# Designing an antibody Fv against a Ralstonia sorbitol dehydrogenase family protein

The target is a sorbitol dehydrogenase family protein from Ralstonia: MPGLWPPSHGASALDDFMLVSQTISGAPLDRHAGLSCFSHLHRSDDRFIEHIQTLAWLVRRHPGVDAARLVRLLDADNARDLRAALVRVVDAWGALRDPEAASADVRALMACASDTGRTGR

The starting Fv, with heavy (HC) and light (LC) chains each numbered sequentially: VH: QVQLQQSGPRLVRPSQTLSLTCAISGDSSTSEFVYLSWIRQSPSRGLEWLGRTDQNDPDQNDYAVSVKSRITVNPDTSRNQFTLQLNSVTPEDTALYYCARSISFIIPGKYDYWGQGTLVTVSS VL: QSALTQPASVSGSPGQSITISCTGTSSDGVPMNLVTWYQQHPDKAPKVLLYYVDQRASGVSSRFSGSKSGNTASLTISGLQAEDQADYHCSSTNDDYEGVFGGGTKLTVL

Computed backbone of the complex, before any changes:
């Protein structure tokens, strides 16, 4: 009985988060670190899943899009909430690379990711 | 300030090609994303998007599945115009036809300017 | 893919608030995040009221507001006025990037 997952576009919300994150970073990312950070972001923003699904939808329609291009697309549309969600994802993964530059929200994500210890990033 | 002005016949016979033109004036926008669409409206089907062209990549057109085999949307940048051609029309193609513009890449269905509408009747 | 379902008509008295629903039939929640609302008066082209569910277009009164829950987007008009009597359409895009419109809702101001 496969009925433990909610229906989706053929991908889970975690898959959507990992797709957006890897598009932003330009590299594969550790899924265990991703799960921990996804869960924290979701708890801190009750619309986060909705926004990440929309961002993943955009990424799938535009193969090869990078972070700068995605930002320009969102800004051209004045897509305020999607832009804010993208910034939160960018800050989280950016702080994993340089913890000293992290915002308070990103530092909480770093604590979450360090519990998994796997990214190498 | 931006105006879309439509022209074309109001009566077309079954099996012929419906051709409409939309002229764009008053726009000094340099937006990176300009989509030009045709939309029709009838009492039985409401608003129905037919197709669009990307003004900045005119080889990239999208068409509604329901008309994809019969439709062409062509830009004419030298005249600031774009056209609709719908082949092999039937009385079910009778509708009020609009051209419309969107500068939204993410929501191509956010039409900020519309033409005045052209009521096209398909009848013998 | 999904169709957008709207009620055929709604009515309200001046000063009341009314809500018009727009429901997707797909399990895909992404198109409902991209919902645009249009107002169309008789013999006129539609004009944008809201986009991205709840962002008002320039010059649109704050009496018009939007929301979403699950696969249903809603347009709310507060302080209903006679000039609000019009047809209202929702739109989104499907998985094939086609434009999709709801069937439209005729609002009568009593």
């Amino acid at each position: 009985m496969p009925g433990l997952w909610p229906p989706s576009h053929g991908a889970s919300a975690l898959d959507d988060f990992m797709l957006v994150s890897q598009t932003i970073s330009g590299a594969p990312l550790d899924r265990h670190a991703g799960l921990s950070c996804f869960s924290h972001l979701h708890r801190s923003d009750d619309r986060f899943i909705e926004h990440i699904q929309t961002l993943a939808w955009l990424v799938r329609r535009h193969p090869g899009v990078d972070a700068a291009r995605l930002v320009r697309l969102l800004d051209a549309d004045n897509a305020r909430d999607l832009r804010a969600a993208l910034v939160r994802v960018v800050d989280a993964w950016g702080a994993l690379r340089d913890p000293e530059a992290a915002s308070a929200d990103v530092r909480a994500l770093m604590a979450c990711a360090s519990d998994t210890g796997r990214t190498g990033r | 300030q931006v105006q879309l002005q439509q022209s074309g016949p109001r009566l077309v016979r079954p099996s012929q090609t419906l051709s409409l033109t939309c002229a764009i004036s008053g726009d000094s926008s340099t937006s990176e994303f300009v989509y030009l669409s045709w939309i029709r409206q009838s009492p039985s089907r409401g608003l129905e998007w037919l197709g669009r062209t990307d003004q900045n990549d005119p080889d990239q057109n999208d068409y509604a599945v329901s008309v994809k085999s019969r439709i062409t949307v062509n830009p004419d940048t030298s005249r600031n115009q774009f056209t609709l051609q719908l082949n092999s029309v039937t009385p079910e193609d009778t509708a009020l036809y609009y051209c419309a513009r969107s500068i939204s890449f993410i929501i191509p269905g956010k039409y900020d300017y519309w033409g005045q509408g052209t009521l096209v009747t398909v009848s013998s | 893919q999904s169709a957008l379902t709207q009620p055929a008509s709604v009515s309200g008295s001046p000063g009341q608030s009314i809500t018009i629903s727009c429901t997707g039939t797909s399990s895909d929640g992404v198109p409902m995040n991209l919902v645009t609302w249009y107002q169309q008066h008789p013999d006129k082209a539609p004009k944008v009221l809201l986009y991205y569910v709840d962002q008002r277009a320039s010059g649109v009164s704050s009496r018009f507001s939007g929301s979403k829950s699950g696969n249903t987007a809603s347009l709310t008009i507060s302080g209903l006025q006679a000039e609000d009597q019009a047809d209202y359409h929702c739109s989104s895009t499907n998985d094939d990037y086609e434009g999709v419109f709801g069937g439209g809702t005729k609002l009568t101001v009593l």

All structures here are computed, so every effect on binding is a prediction, not a measurement.

## 1. HC S104I and LC N33M

What happens when two polar residues turn hydrophobic, through HC S104I and LC N33M? The candidate ranks lower, and the starting design remains the current lead. HC Ser104 trades its hydrogen bond with target Asp77 for packing against Ala76 and Asp77. LC Met33 rests on target Gln53, losing the asparagine's hydrogen bonds to Thr54 and the Glu50 backbone. These sites may prefer polar partners.

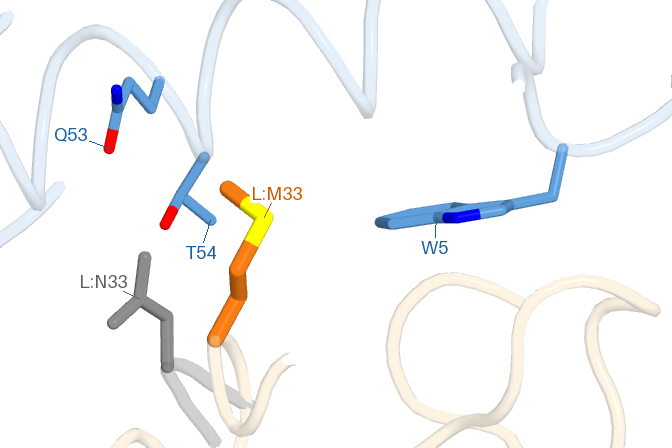
LC N33M near target Gln53 and Thr54, with the old binder overlaid on the new pose (old side chain gray, new orange, target blue). These views use one predicted model apiece and draw its polar contacts as dashes; the text follows the consensus of the predictions, so the two can differ.

## 2. HC F105Y, LC S27A and LC Q55Y

How do HC F105Y, LC S27A and LC Q55Y fare together? They are predicted to impair binding. HC Tyr105 keeps target His62 and adds Leu73, while LC position 27 makes no steady contact. LC Tyr55 bonds to target Asp81, abandoning glutamine's hydrogen bonds to the Asn78 and Arg80 backbone. The pose shifts and LC Tyr52 loses target Asp77 and Ala79, a plausible cost.

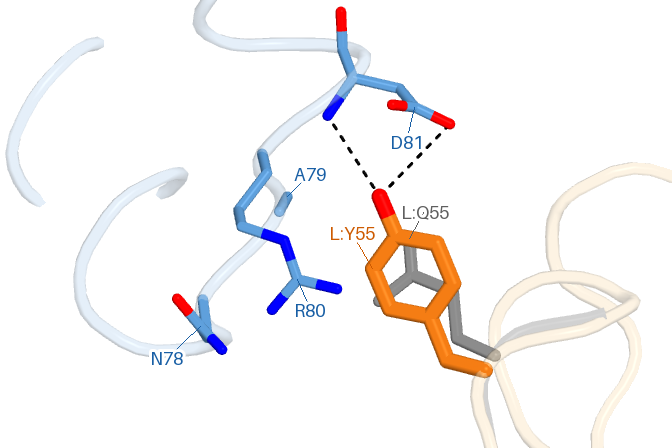
LC Q55Y beside target Asn78, Arg80 and Asp81, with the old binder overlaid on the new pose.

## 3. LC L34G and LC Y52N

What comes of the smaller side chains in LC L34G and LC Y52N? The result is a large predicted loss. In the current lead, LC Leu34 lies against target Trp57, and LC Tyr52 hydrogen-bonds to target Asp77 while touching Ala79 and Leu82. The candidate cannot be placed reliably, so lost packing is only a likely explanation.

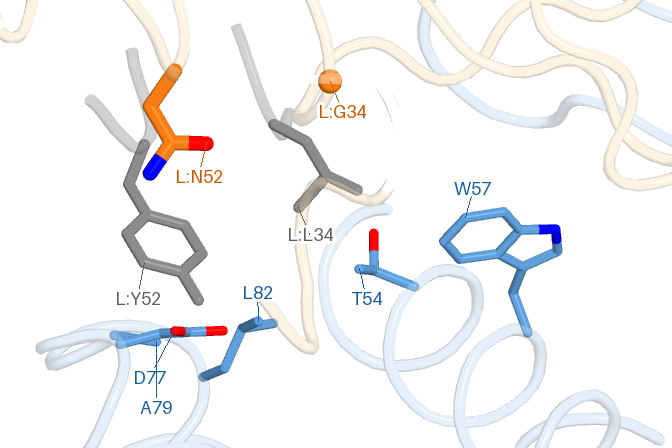
LC Y52N and L34G with target Trp57, Asp77, Ala79 and Leu82.

## 4. HC S104N and LC Q55H

Can one polar residue stand in for another, as in HC S104N and LC Q55H? This pair is inferior by the score. The original serine bonds to target Asp77, and the glutamine to the backbone of target Asn78 and Arg80. Such bonds may need a particular reach and angle, but the new pose is too uncertain to tell.

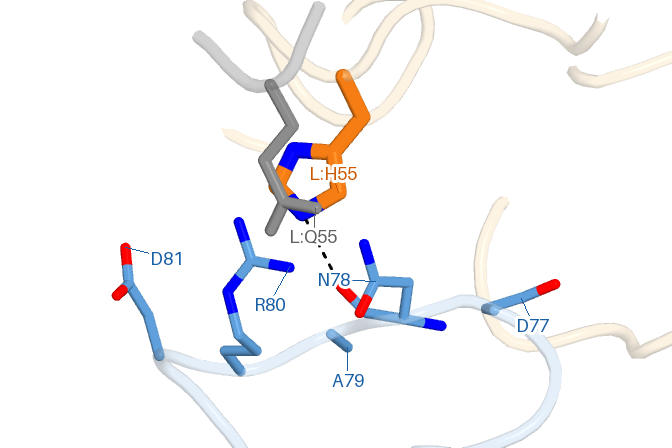
LC Q55H beside target residues Asp77 through Asp81.

## 5. HC E32Y and HC F105Y

Where do two tyrosines, HC E32Y and HC F105Y, leave the design? It ranks lower. Tyrosine cannot reproduce the salt bridge from HC Glu32 to target Arg69, and the ring that meets target His62 acquires a hydroxyl. Either could matter, and no dependable pose settles it.

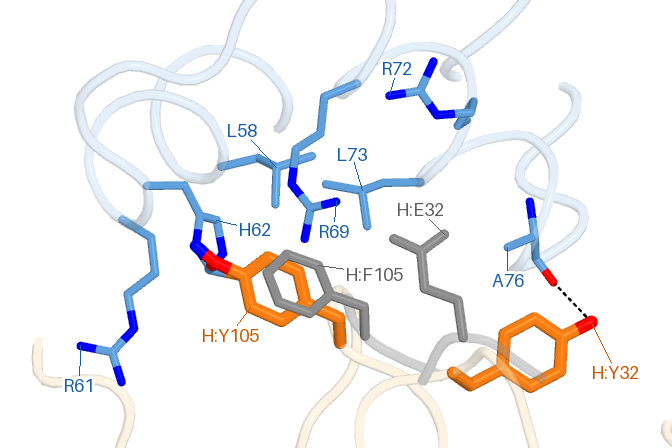
HC F105Y and E32Y with target His62, Arg69 and Leu73.

## 6. LC N33D and LC Y51Q

What should we expect from LC N33D with LC Y51Q? The ranking is essentially unchanged, and neither mutation is kept. LC Asp33 preserves the hydrogen bond to target Thr54 and forms a salt bridge with Arg47, but sits near the negative Glu50. LC Gln51 bonds to the backbone of target Asp77, a residue the tyrosine only grazes. Attraction and repulsion may cancel.

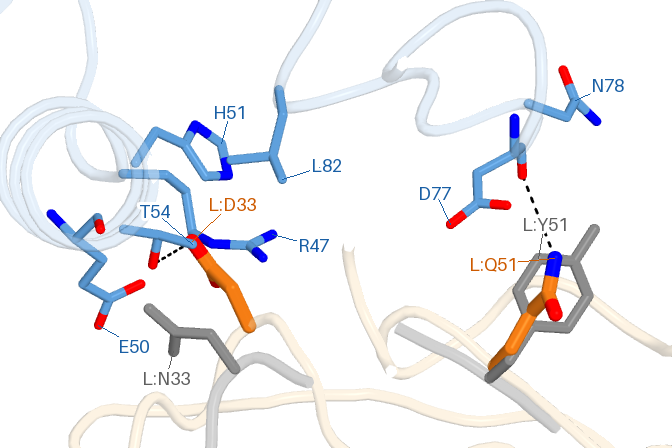
LC N33D and Y51Q with target Arg47, Glu50, Thr54 and Asp77.

## 7. LC N33D and LC Q55R

And if LC N33D is paired with LC Q55R? Now we get a predicted loss, with no trustworthy pose. Both original residues hydrogen-bond to the target backbone, LC Asn33 at Glu50 and LC Gln55 at Asn78 and Arg80. Suspicion falls on the new arginine, since the previous candidate tolerates the aspartate, though in different company.

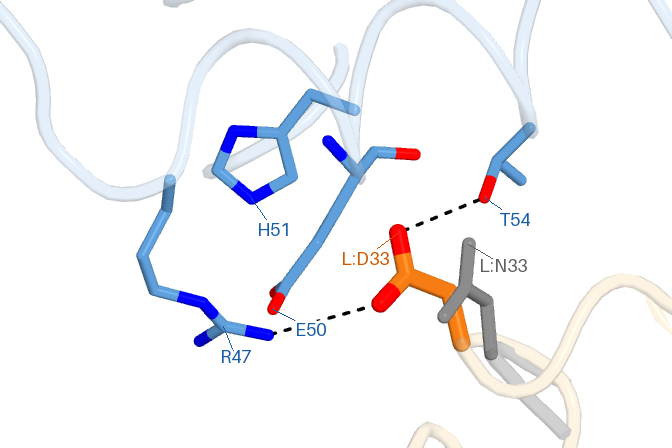
LC N33D among target Arg47, Glu50, His51 and Thr54.

## 8. HC I107R, LC V30T and LC Y52R

How does the target receive HC I107R and LC Y52R, both near its Asp77, along with LC V30T? The candidate ranks far lower. HC Ile107 only brushes that aspartate, but LC Tyr52 bonds to it and packs against it, and LC Val30 touches target Gln53 and Trp57. The new arrangement is uncertain; perhaps opposite charge cannot replace a fitted ring.

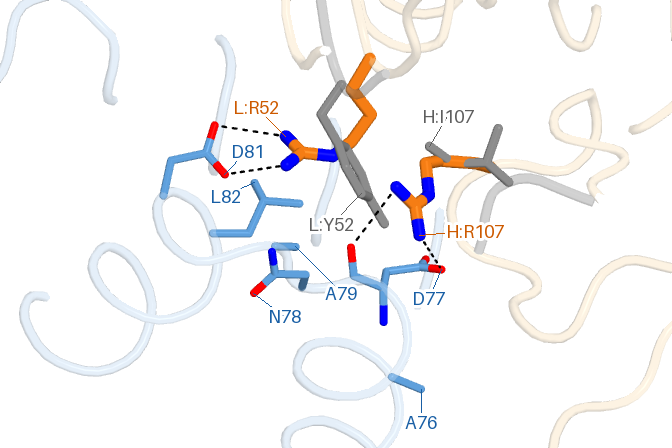
LC Y52R and HC I107R around target Asp77, Ala79 and Asp81.

## 9. HC Y111F and LC P31F

What do the phenylalanines of HC Y111F and LC P31F bring? They are predicted to improve binding, and this candidate becomes the current lead. Neither position touches the target steadily, before or after. The pose shifts, bringing LC Met32 against target Trp5, Gln53 and Thr54, while LC Asn33 loses its bond to the target Glu50 backbone. The effect seems indirect, possibly through the loop reshaping without its proline.

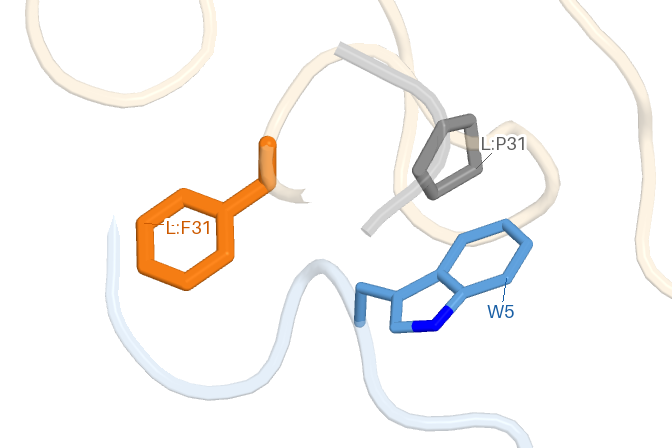
LC P31F and target Trp5, with the old binder overlaid on the new pose.

## 10. HC F33Y and LC S27F

Which way do HC F33Y and LC S27F move the design? It ranks higher, and both are carried forward. HC Tyr33 hydrogen-bonds to target Arg69 and keeps Leu73, giving up Arg72 and Ala76. LC position 27 goes from grazing target Trp5 to no steady contact. As the pose shifts, LC Met32 loses its packing and LC Phe31 settles on target Thr54 and Trp57. Neither mutation can be credited alone.

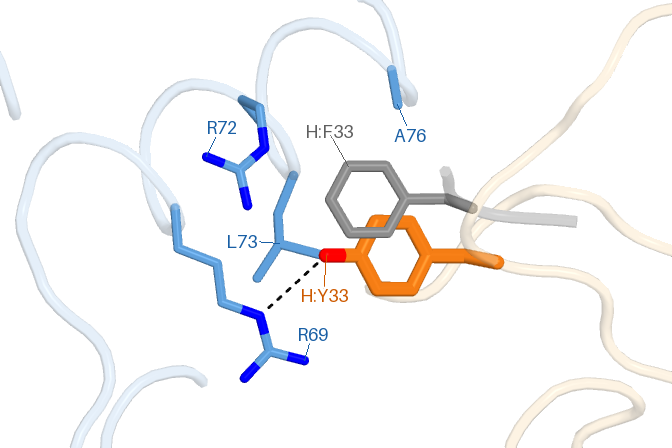
HC F33Y with target Arg69, Arg72, Leu73 and Ala76.

## 11. LC L34W and LC D95P

What follows from a larger residue and a stiffer one, LC L34W and LC D95P? The candidate is far inferior by the score. LC Trp34 extends leucine's contact with target Thr54 to Trp57 and Leu58. LC Pro95 drops aspartate's hydrogen bond to target His9 but reaches Trp5 and Trp57, and LC Tyr51 loses its bond to target Asn78. These exchanges do not readily explain so large a fall.

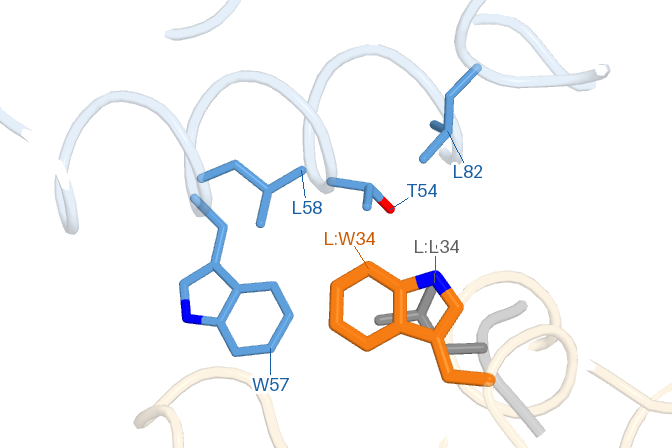
LC L34W with target Thr54, Trp57 and Leu58.

## 12. HC Y33F, HC Q60D and LC T93S

What if the reversal HC Y33F comes with HC Q60D and LC T93S? The trio gives a predicted gain and makes the new current lead. HC Phe33 exchanges the bond to target Arg69 for renewed packing on Arg72 and Ala76. HC Asp60 forms a salt bridge with target Arg61, which glutamine scarcely reaches, and LC Ser93 stays against target Trp57. The charge pair is an appealing explanation, though it is not tested alone.

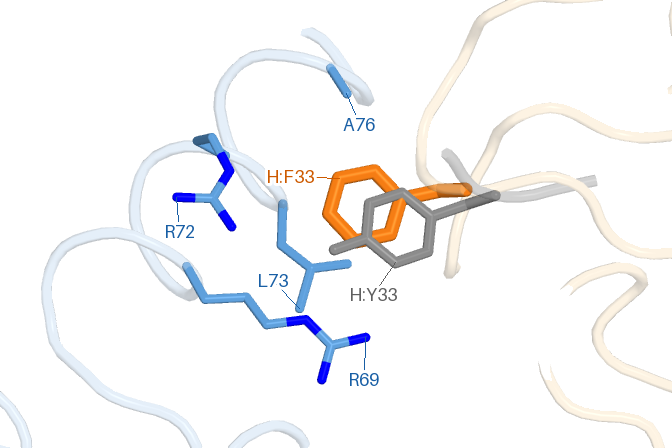
HC Y33F with target Arg69, Arg72, Leu73 and Ala76.

## 13. HC N61Y, LC L34F and LC D95L

How does the added bulk of HC N61Y, LC L34F and LC D95L play out? It is predicted to impair binding. HC position 61 goes from a glancing contact to a backbone hydrogen bond with target Arg61. LC Phe34 touches target Thr54 and Trp57, as leucine does. LC Leu95 meets target Ser8 and bonds through its backbone to Trp57, which the aspartate only skims. These added contacts leave the loss unexplained.

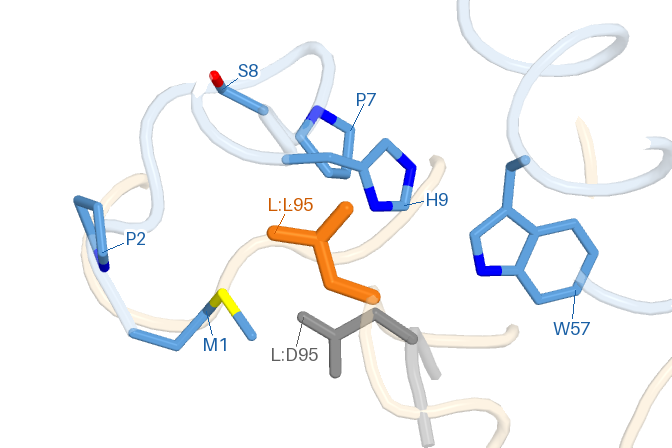
LC D95L near target Ser8, His9 and Trp57.

## 14. HC D60G and LC F27S

What happens on trimming two side chains with HC D60G and LC F27S? The candidate ranks far lower. Glycine removes the salt bridge to target Arg61, while LC Ser27 gains a backbone hydrogen bond to target Trp5. The pose shifts, and target Asp77 loses its packing with HC Phe105 and its backbone bond with HC Lys110. The missing bridge is a likely cause, though LC Phe27 may matter indirectly.

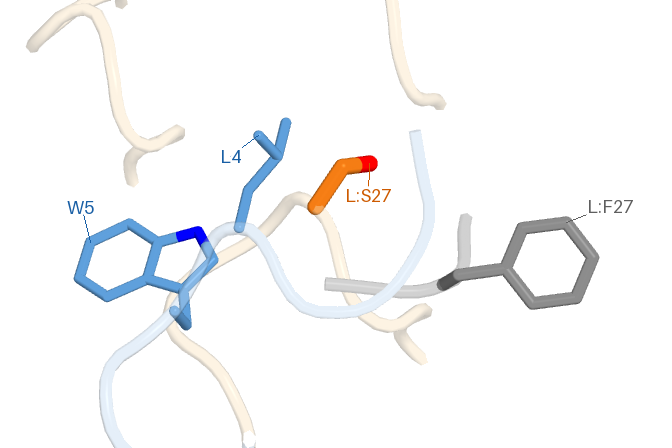
LC F27S near target Leu4 and Trp5, with the old binder overlaid on the new pose.

## 15. HC D60E, LC D28Q and LC L34F

How does a longer acid, HC D60E, fare alongside LC D28Q and LC L34F? The predicted loss is large. Despite keeping the charge, HC Glu60 makes no bridge to target Arg61 in the shifted pose. LC Phe34 retains target Thr54 but loses Trp57, and LC position 28 has no steady contact either way. The acid's length may matter, although LC L34F also appears in an earlier loss.

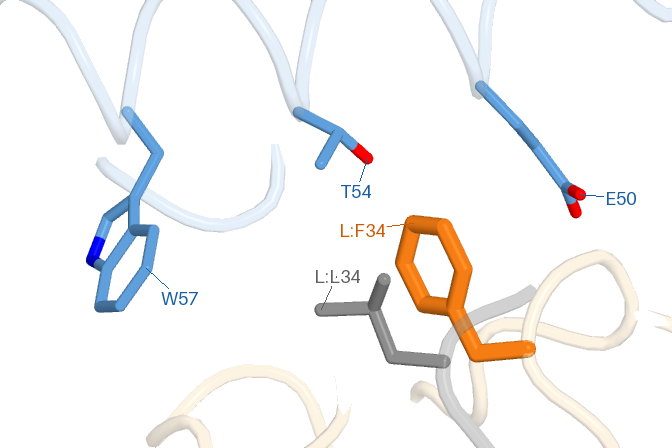
LC L34F with target Glu50, Thr54 and Trp57.

## What the target wants from a binder

Candidate 12 is the best overall and ranks far higher than the start. It carries HC Q60D and Y111F, with LC S27F, P31F and T93S.

Its sequence: VH: QVQLQQSGPRLVRPSQTLSLTCAISGDSSTSEFVYLSWIRQSPSRGLEWLGRTDQNDPDDNDYAVSVKSRITVNPDTSRNQFTLQLNSVTPEDTALYYCARSISFIIPGKFDYWGQGTLVTVSS VL: QSALTQPASVSGSPGQSITISCTGTSFDGVFMNLVTWYQQHPDKAPKVLLYYVDQRASGVSSRFSGSKSGNTASLTISGLQAEDQADYHCSSSNDDYEGVFGGGTKLTVL

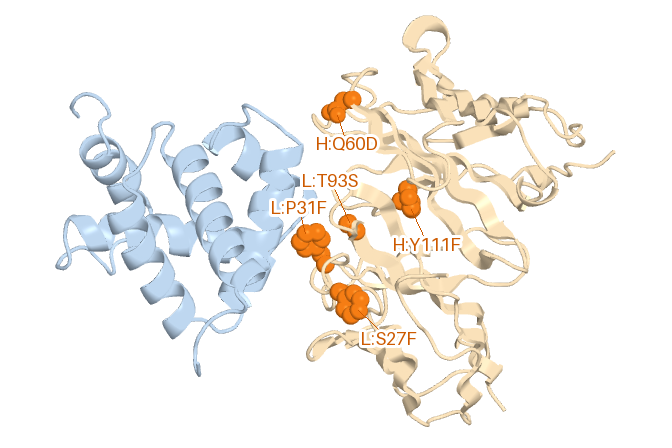
The final complex, with the target pale blue, the binder pale orange and side chains that differ from the start as orange spheres.

The predictions favor acids facing the target's arginines: HC Glu32 at Arg69 and Arg72, and HC Asp60 and Asp62 at Arg61. They also favor hydrophobic cover on its helices, with HC Phe33 and Phe105 around target Leu73, and LC Phe31, Leu34 and Tyr97 around target Trp57.

Polar sites appear to need well-fitted hydrogen-bonding partners: HC Ser104 and LC Tyr52 for target Asp77, LC Gln55 for the backbone of target Asn78 and Arg80, and LC Asn33 for target Thr54.

Although the mutations come in groups, the predictions argue against replacing LC Tyr52, LC Gln55, HC Ser104 or HC Asp60, adding a hydroxyl to HC Phe105, and shrinking or enlarging LC Leu34. Extra contacts alone do not ensure a predicted gain, while positions without steady contact may help by changing the pose.